Our target is a DUF2383 domain-containing protein from Gammaproteobacteria. The site is a largely helical surface where hydrophobic side chains lie among polar and acidic ones.

Here is the target: MSETMENIVEKLNDLIEMDYDAISAYQAAIERLENPEYRDQLNVFMQDHENHIAVLSQIVCQEGGAPPEKGDLKKILTNGGVHIAQLAGDDGILKAMQLNEVMTNNLYEENVEEAFPEPVNSILQDHLADERRHKEWLETTLHHLHEPH

And here is the starting nanobody: EVQLVESGGGLVQPGGSLRLSCAASRFTVSDALMYWVRQAPGKGLEWVSEIAAITGITKYPDSVKGRFTISRDNAKNTLYLQMNSLRPEDTAVYYCAANEIIYSRKILTIPDYRGQGTLVTVSS

A model of the two together, with the target as the first chain:
């Protein structure tokens, strides 16, 4: 029980940091993308990450922790994520965003597997569903860009 | 419906001790942030202790830290406040309160549930 109690705050804080890192990546991508439809869609996805941070930060506070106020870009890069600011071309930028979303998906999946007490587990499942939608849109959009015609 | 019922208040001399109880019905005390607030005569509400739902982490303001202890007995579905080294300024109506873990909410300043209170008077 003590181990589980410490674990939940630490794990939610890791998710918050990753959501902050996701927002930074989305912001960089939006600034560099040429296609306005891609920019609009990524802005919607970025808002999802903002909402995730708000909800998780509230839970962390209720559970006696202190939520982080910024991300840790090194975690994304160390785990195979890609720094958007070094890229050009919408194709390459979207590919980098897809790779970053794989990492976000993986971390949310790990936390759903922890089966935290309700309503936390249901909240994490809802957030994971958002992340899966982000990943699927990126995959589909990249597939269409590479499709012969 | 959800009820929180405080008991254990009374008259005590300075330096004395009391234990307050909060019995919950139709509500499980381990599912929420449980806390105590007090209202001294002519004053506003003051938060005096809390215990987290999942982690069980407890917190206290400086005014009561080291003298008050919050605890819960999940088997009895009851929250407690052990008050030691009581002072005249601890005189107040004490309320048990709860906030469920937030799903879609942003604000923790209003309790989801609060009891009717129990009076503690610390006087010579």
């Amino acid at each position: 029980m003590s181990e589980t109690m410490e674990n939940i705050v630490e794990k939610l804080n890791d998710l918050i940091e990753m959501d902050y890192d996701a927002i930074s990546a989305y912001q960089a991508a939006i600034e560099r993308l040429e296609n306005p439809e891609y920019r609009d869609q990524l802005n919607v996805f970025m808002q999802d990450h903002e909402n995730h941070i708000a909800v998780l930060s509230q839970i962390v506070c209720q559970e006696g922790g202190a939520p982080p106020e910024k991300g840790d870009l090194k975690k994304i890069l160390t785990n195979g994520g890609v720094h958007i600011a070094q890229l050009a071309g919408d194709d390459g930028i979207l590919k980098a965003m897809q790779l970053n979303e794989v990492m976000t998906n993986n971390l949310y999946e790990e936390n759903v597997e922890e089966a935290f007490p309700e309503p936390v587990n249901s909240i994490l499942q809802d957030h994971l569903a958002d992340e899966r939608r982000h990943k699927e849109w990126l995959e589909t959009t990249l597939h269409h860009l590479h499709e012969p015609h | 419906e959800v009820q929180l019922v405080e008991s254990g208040g009374g008259l005590v001399q300075p330096g004395g001790s009391l234990r307050l109880s909060c019995a919950a019905s139709r509500f499980t005390v381990s599912d929420a942030l449980m806390y105590w607030v007090r209202q001294a005569p002519g004053k506003g509400l003051e938060w005096v202790s809390e215990i987290a739902a999942i982690t069980g982490i407890t917190k206290y303001p400086d005014s009561v830290k080291g003298r008050f202890t919050i605890s819960r007995d999940n088997a009895k579905n009851t929250l407690y406040l052990q008050m030691n080294s009581l002072r005249p300024e601890d005189t107040a109506v004490y309320y048990c309160a709860a906030n469920e873990i937030i799903y879609s909410r942003k604000i923790l300043t209003i309790p989801d549930y609060r009891g009717q209170g129990t009076l503690v008077t610390v006087s010579s």

All the structures and binding outcomes that follow were computed, not measured. Numbering is sequential along each chain, with no antibody scheme.

At the start, the binder's CDR2 loop hydrogen-bonded to target Glu63. In its CDR3 loop, Ile101 lay against target Ile59 and Pro119, Tyr103 reached target Ile123 and Asp126, and Leu108 rested on target Gln58 and Gln62. Each round applied swaps to the current lead, the best design up to that point.

## Round 1: positions 99 and 104

We begin in CDR3, with Asn99 to Lys and Ser104 to Thr, which were predicted to improve binding greatly. Position 99 only grazed target Gln62 before and after, and 104 had no stable contact, so local contacts don't explain the gain. The pose shifted, however, giving up some hydrogen bonds while binder Ile101 gained packing on target Gln62, and binder Tyr103 on target Ser122 and Asp126. This became the current lead.

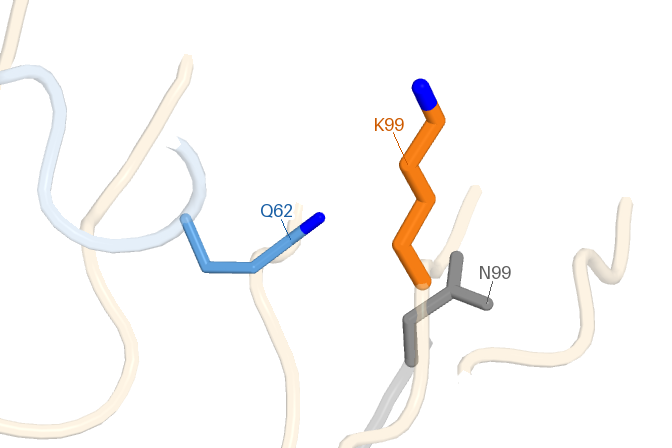
Asn99 to Lys beside target Gln62, with the old side chain gray, the new one orange and the target blue. The close-ups each come from a single predicted structure, whose polar contacts are dashed; a bond that most other predictions lack is treated as absent in the text.

## Round 2: positions 28 and 110

With Thr28 to Ser in CDR1 and Ile110 to Leu in CDR3, the nanobody was predicted to bind far worse. Neither residue at 28 engaged the target. Ile110 had rested on target Gln58 and Gln62, and leucine lost both as the pose moved, suggesting that shape mattered as well as hydrophobicity.

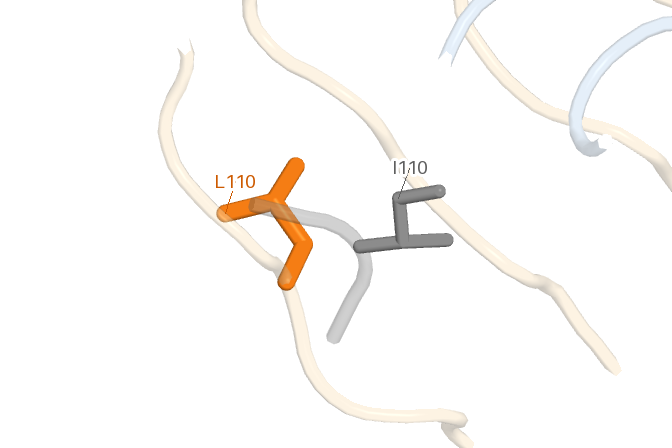
Ile110 to Leu, with the old binder overlaid on the new pose and no target residue close enough to draw.

## Round 3: positions 103 and 110

Tyr103 to Glu and Ile110 to Thr were predicted to be very harmful. The tyrosine had covered target Pro119, Ser122, Ile123 and Asp126, hydrogen-bonding to the last. Both new residues lost contact in a shifted pose. Glutamate may have been repelled by the aspartate, though threonine could share the blame.

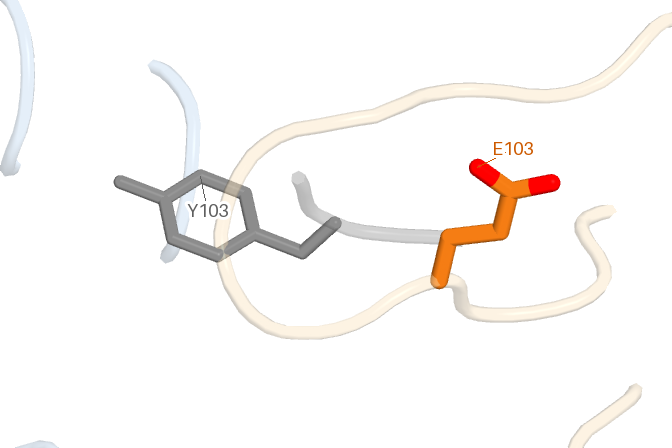
Tyr103 to Glu, with the old binder overlaid on the new pose.

## Round 4: positions 53 and 55

Over in CDR2, Ala53 to Glu and Thr55 to Leu made binding much less likely, by the model. Both original residues had hydrogen-bonded to target Glu63, and the variant could not be placed reliably. Adding an acid and removing a hydroxyl beside that glutamate were both plausible costs.

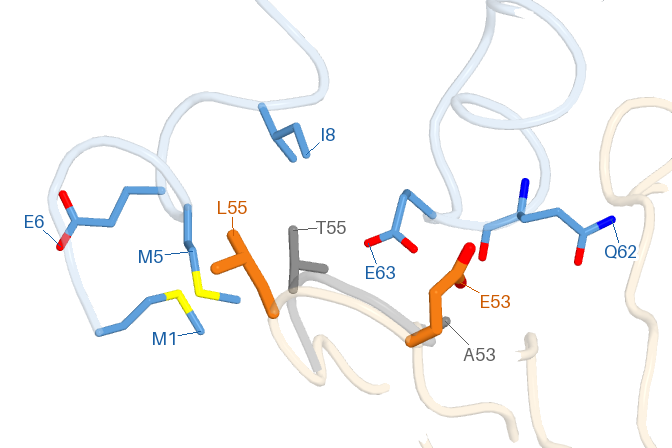
Ala53 to Glu and Thr55 to Leu, overlaid on the earlier pose near target Met5, Ile8 and Glu63.

## Round 5: positions 33 and 103

Leu33 to Phe in CDR1, with Tyr103 to His, was predicted to impair binding severely. Leu33 had leaned on target Gln62, and Tyr103 on the helix bearing target Asp126. Perhaps histidine's smaller ring covered that helix poorly, but no dependable pose emerged to show it.

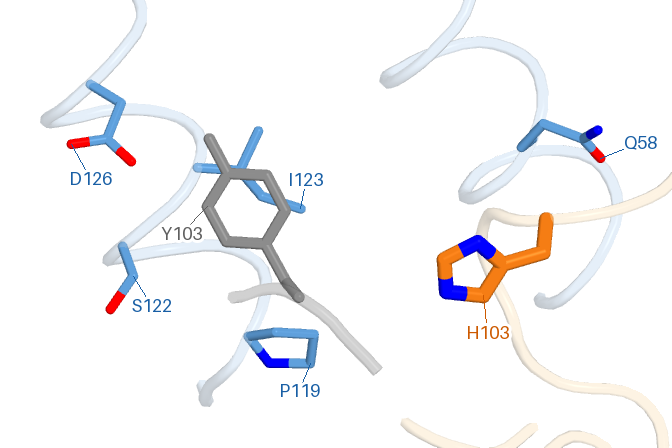
Tyr103 to His, overlaid on the earlier pose near target Pro119, Ser122, Ile123 and Asp126.

## Round 6: positions 54 and 106

Next came Ile54 to Lys and Lys106 to Tyr, a variant predicted to bind much worse. Lys54 kept hold of target Glu63 but lost isoleucine's packing on target Ile8 and Pro117, nonpolar partners ill suited to a charge. In CDR3, Tyr106 lost lysine's contact with target Asp126, and the pose shifted.

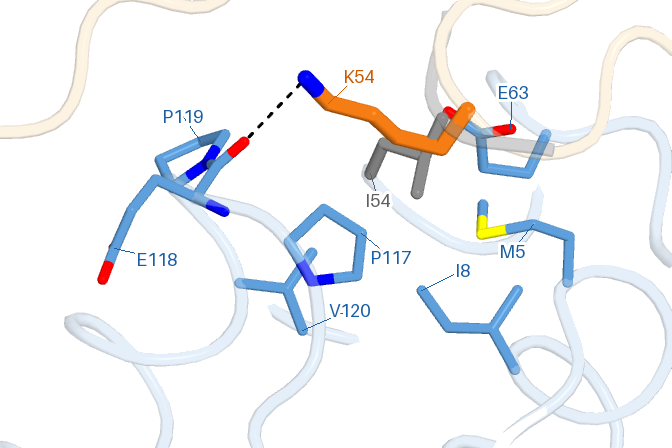
Ile54 to Lys among target Ile8, Glu63 and Pro117.

## Round 7: positions 55 and 106

Thr55 to Leu returned alongside Lys106 to Ile, and the pair was predicted to be highly harmful. The pose was uncertain. Each swap put a hydrocarbon where a polar group had met a target acid, Glu63 and Asp126 respectively, so either could have been responsible.

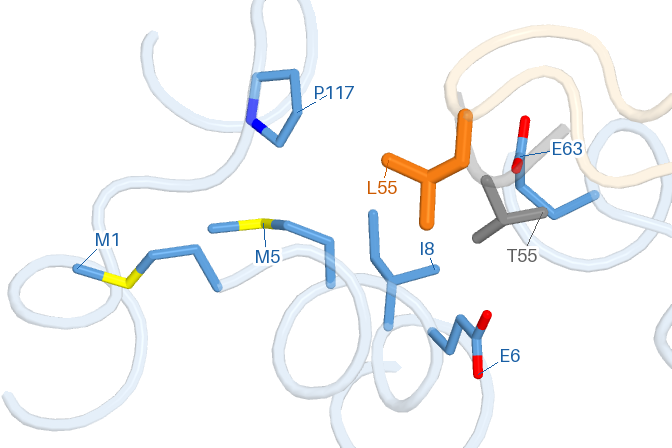
Thr55 to Leu near target Met5, Ile8 and Glu63.

## Round 8: positions 108 and 110

By the model, Leu108 to Arg and Ile110 to Gln left the design far less likely to bind. Leu108 had nestled against target Val55, Gln58 and Ile59, and Ile110 against target Gln58 and Gln62. Neither polar replacement held on as the pose moved, suggesting that this helix face preferred nonpolar partners.

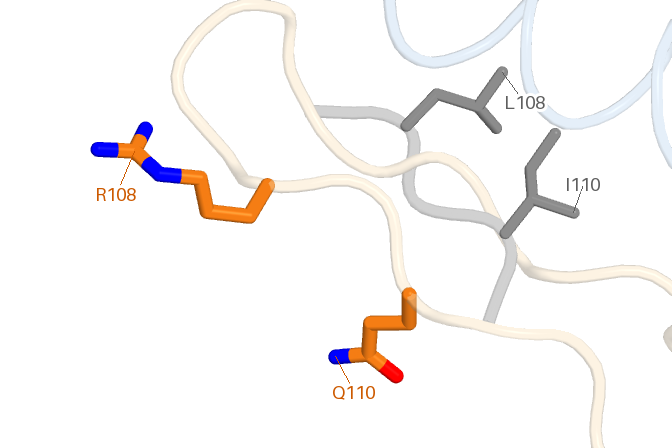
Leu108 to Arg and Ile110 to Gln, with the old binder overlaid on the new pose.

## Round 9: positions 105 and 106

Arg105 to Asn and Lys106 to Arg, neighbours in CDR3, were predicted to improve binding. Position 105 made no lasting contact either way. Where Lys106 had simply rested against target Asp126, arginine added a hydrogen bond to its backbone and salt bridges to both it and target Asp130. Binder Thr55 also engaged target Glu63 more fully.

Arginine's broad, charged tip can donate hydrogen bonds in several directions, which probably suited these acids one helical turn apart, although the swap was not tested alone. Both swaps were carried into the current lead.

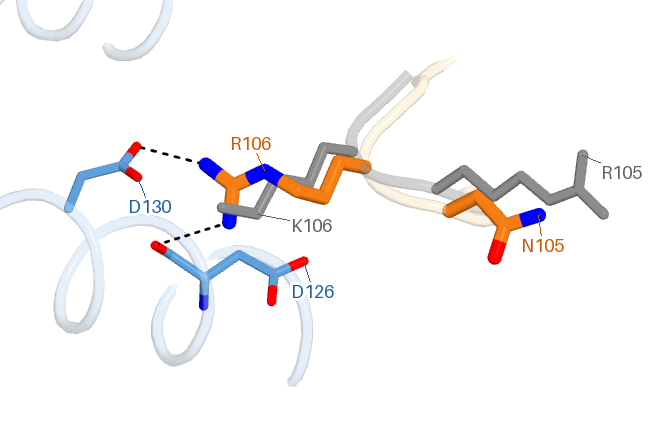
Lys106 to Arg and Arg105 to Asn, with target Asp126 and Asp130.

## Round 10: positions 52 and 103

Ala52 to Gln in CDR2 and Tyr103 to Ile were predicted to impair binding sharply, and gave no trustworthy pose. Glutamine may have crowded target Glu63, where alanine had fitted. Isoleucine, for its part, lacked tyrosine's flat ring and the hydroxyl for bonding to target Asp126.

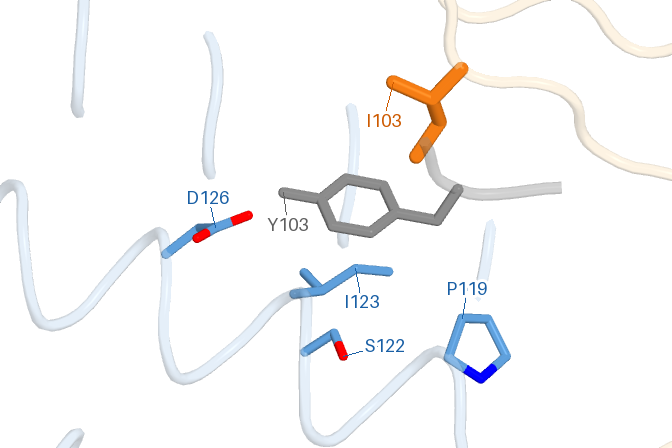
Tyr103 to Ile, overlaid on the earlier pose near target Pro119, Ser122, Ile123 and Asp126.

## Round 11: positions 101 and 103

The design carrying Ile101 to His and Tyr103 to Lys was predicted to bind far worse. It adopted a different pose, in which His101 merely brushed target Gln58 and Cys61 and Lys103 had no steady partner. The original pair had spanned target Ile59, Pro119 and Ile123, a hydrophobic patch that probably helped orient the nanobody.

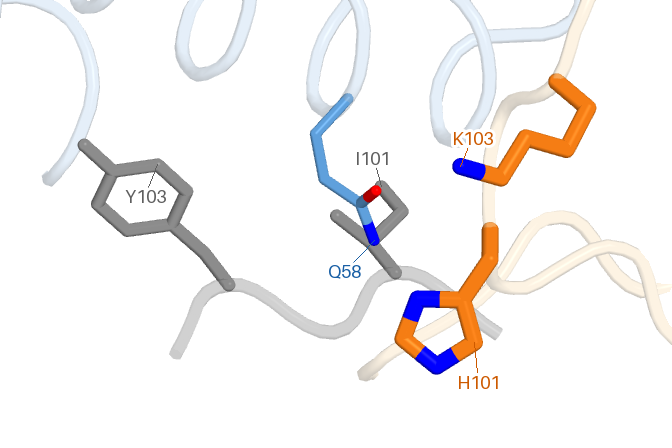
Ile101 to His and Tyr103 to Lys near target Gln58, with the old binder overlaid on the new pose.

## Round 12: positions 52 and 106

What about Ala52 to Gly with Arg106 to Lys? These were predicted to be very harmful. Glycine scarcely reached target Glu63, and binder Thr55 lost its bond to that residue's backbone. Lysine still touched target Asp126 but formed no salt bridges, so positive charge alone apparently could not reproduce arginine's contacts.

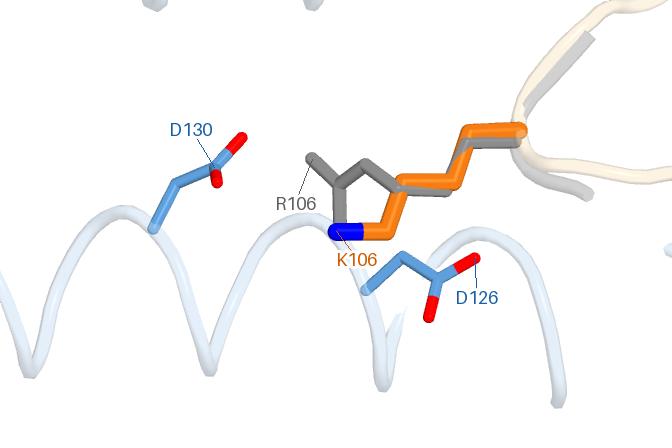
Arg106 to Lys beside target Asp126 and Asp130.

## Round 13: positions 54 and 55

After Ile54 to Val and Thr55 to Pro, the model found binding much less likely. Both new residues lay against target Met5 alone, giving up the hydrogen bonds to target Glu63 and the packing on target Ile8 and Pro117. Proline has neither a backbone NH nor a hydroxyl, which plausibly loosened the loop's grip on the glutamate.

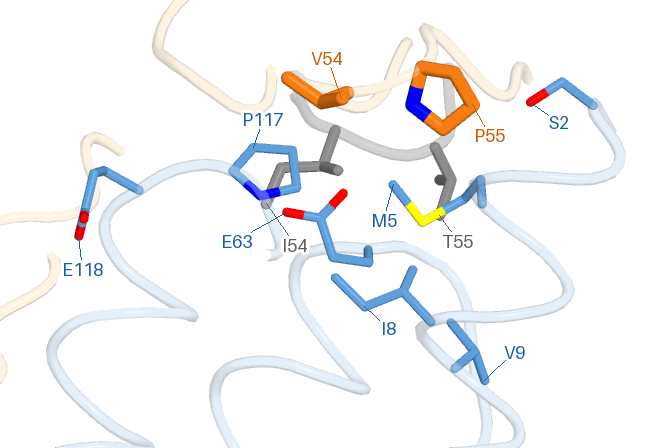
Ile54 to Val and Thr55 to Pro, with target Met5, Ile8, Glu63 and Pro117.

## Round 14: positions 101 and 110

Ile101 to Tyr and Ile110 to Met were predicted to be harmless, leaving binding about the same. Tyrosine preserved the packing on target Ile59, Gln62 and Pro119 and added a hydrogen bond to target Glu63. Methionine kept target Gln62 and reached Gln58, while binder Lys59 lost its bond to target Gly64. Retaining the packing may explain the tolerance, but the current lead stayed unchanged.

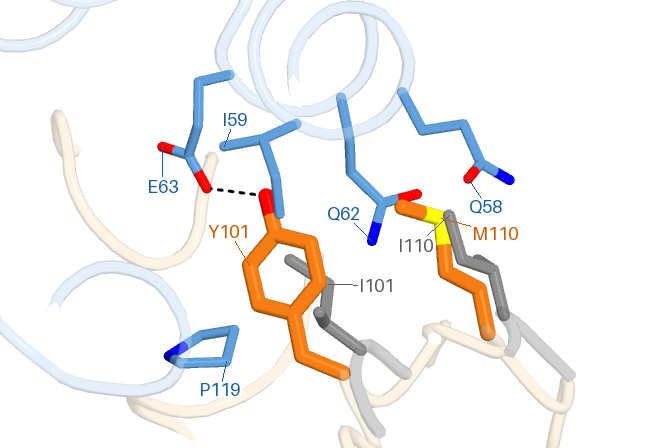
Ile101 to Tyr and Ile110 to Met against target Gln58, Ile59, Gln62, Glu63 and Pro119.

## Round 15: positions 99 and 108

Much worse binding was predicted for Lys99 to Asn with Leu108 to Val. Position 99 lost the backbone hydrogen bond it had by then formed with target Gln62. Valine, perhaps too short, lost leucine's contacts with target Val55, Gln58 and Ile59, and the pose shifted.

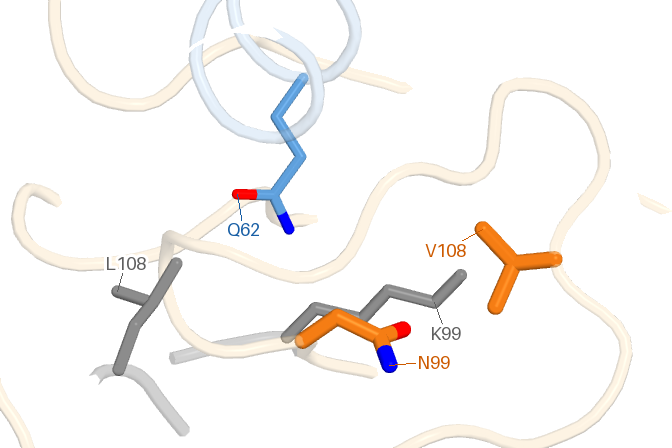
Lys99 to Asn and Leu108 to Val near target Gln62, with the old binder overlaid on the new pose.

## Round 16: positions 33 and 106

Leu33 to Asp and Arg106 to Leu were predicted to impair binding greatly, with no reliable placement. Leucine could not replace arginine's salt bridges to target Asp126 and Asp130. Position 33 had only skimmed target Gln62, but a new negative charge near this acidic site may also have hurt.

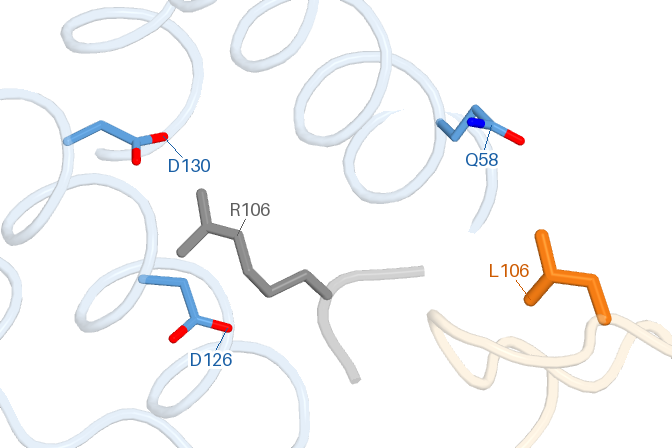
Arg106 to Leu, overlaid on the earlier pose near target Gln58, Asp126 and Asp130.

## Round 17: positions 106 and 108

Arg106 to Asn and Leu108 to Phe gave a design predicted to bind far worse. Phenylalanine retained leucine's partners and added target Ile123, whereas the short, neutral asparagine hardly reached target Asp126. The lost salt bridges seemed the likelier cause, leaving phenylalanine's own effect unresolved.

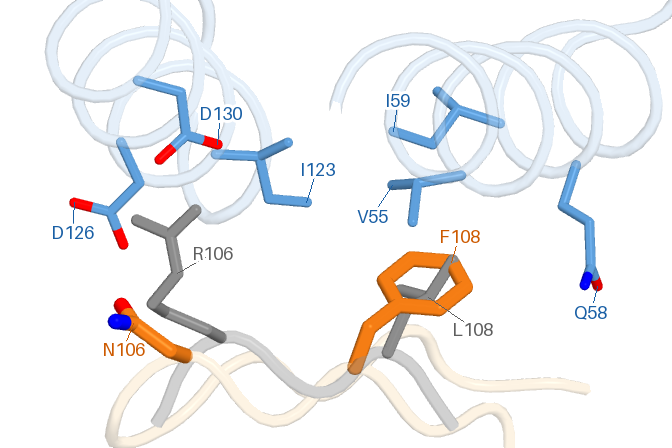
Arg106 to Asn and Leu108 to Phe, with target Val55, Ile59, Ile123, Asp126 and Asp130.

## Round 18: positions 53 and 55

Ala53 to Tyr and Thr55 to Lys were predicted to be strongly harmful. Tyrosine gained packing on target Glu63, and lysine lay along target Glu6 and Ile8. Position 55 still bonded to Glu63 through its backbone, but threonine's side-chain hydrogen bonds were gone, and the new packing apparently did not compensate.

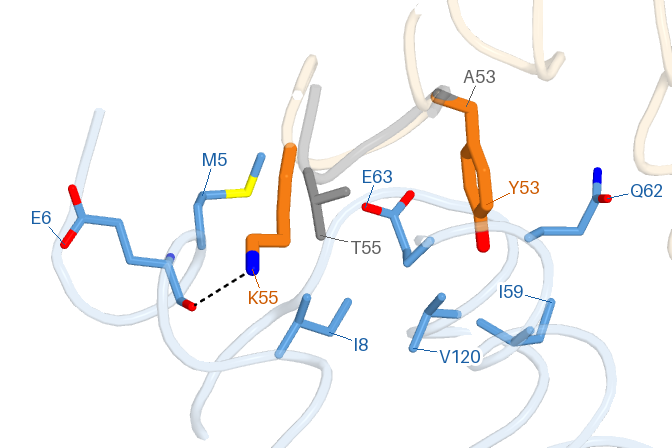
Ala53 to Tyr and Thr55 to Lys near target Glu6, Ile8 and Glu63.

## What this target wants

The best design overall came from round 9 and was predicted to bind far better than the start, with a confidently modelled interface. It carried Asn99 to Lys, Ser104 to Thr, Arg105 to Asn and Lys106 to Arg.

Here is its sequence: EVQLVESGGGLVQPGGSLRLSCAASRFTVSDALMYWVRQAPGKGLEWVSEIAAITGITKYPDSVKGRFTISRDNAKNTLYLQMNSLRPEDTAVYYCAAKEIIYTNRILTIPDYRGQGTLVTVSS

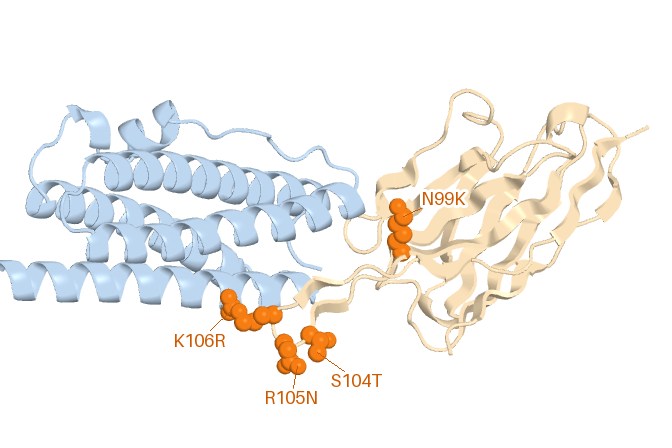
The final complex, with the target pale blue, the binder pale orange and side chains changed from the start as orange spheres.

So what should you take away? Swaps always came in pairs, so single-position preferences are inferences. In CDR2, the predictions favor a close fit around target Glu63: a small alanine at 52, a hydrophobic isoleucine at 54 reaching target Ile8 and Pro117, and threonine at 55, bonding through both backbone and hydroxyl.

In CDR3, they favor keeping Lys99 with Thr104, tyrosine at 103 across the target helix from Pro119 to Asp126, and arginine at 106 for target Asp126 and Asp130. The target helix from Val55 to Gln62 calls for largely nonpolar packing, from leucine at binder position 108 and isoleucines at 101 and 110, where tyrosine and methionine were tolerated together.

They argue against putting charges at the packing positions, shortening Leu108, removing Thr55's hydroxyl, or replacing Tyr103 or Arg106, even with a chemically similar residue.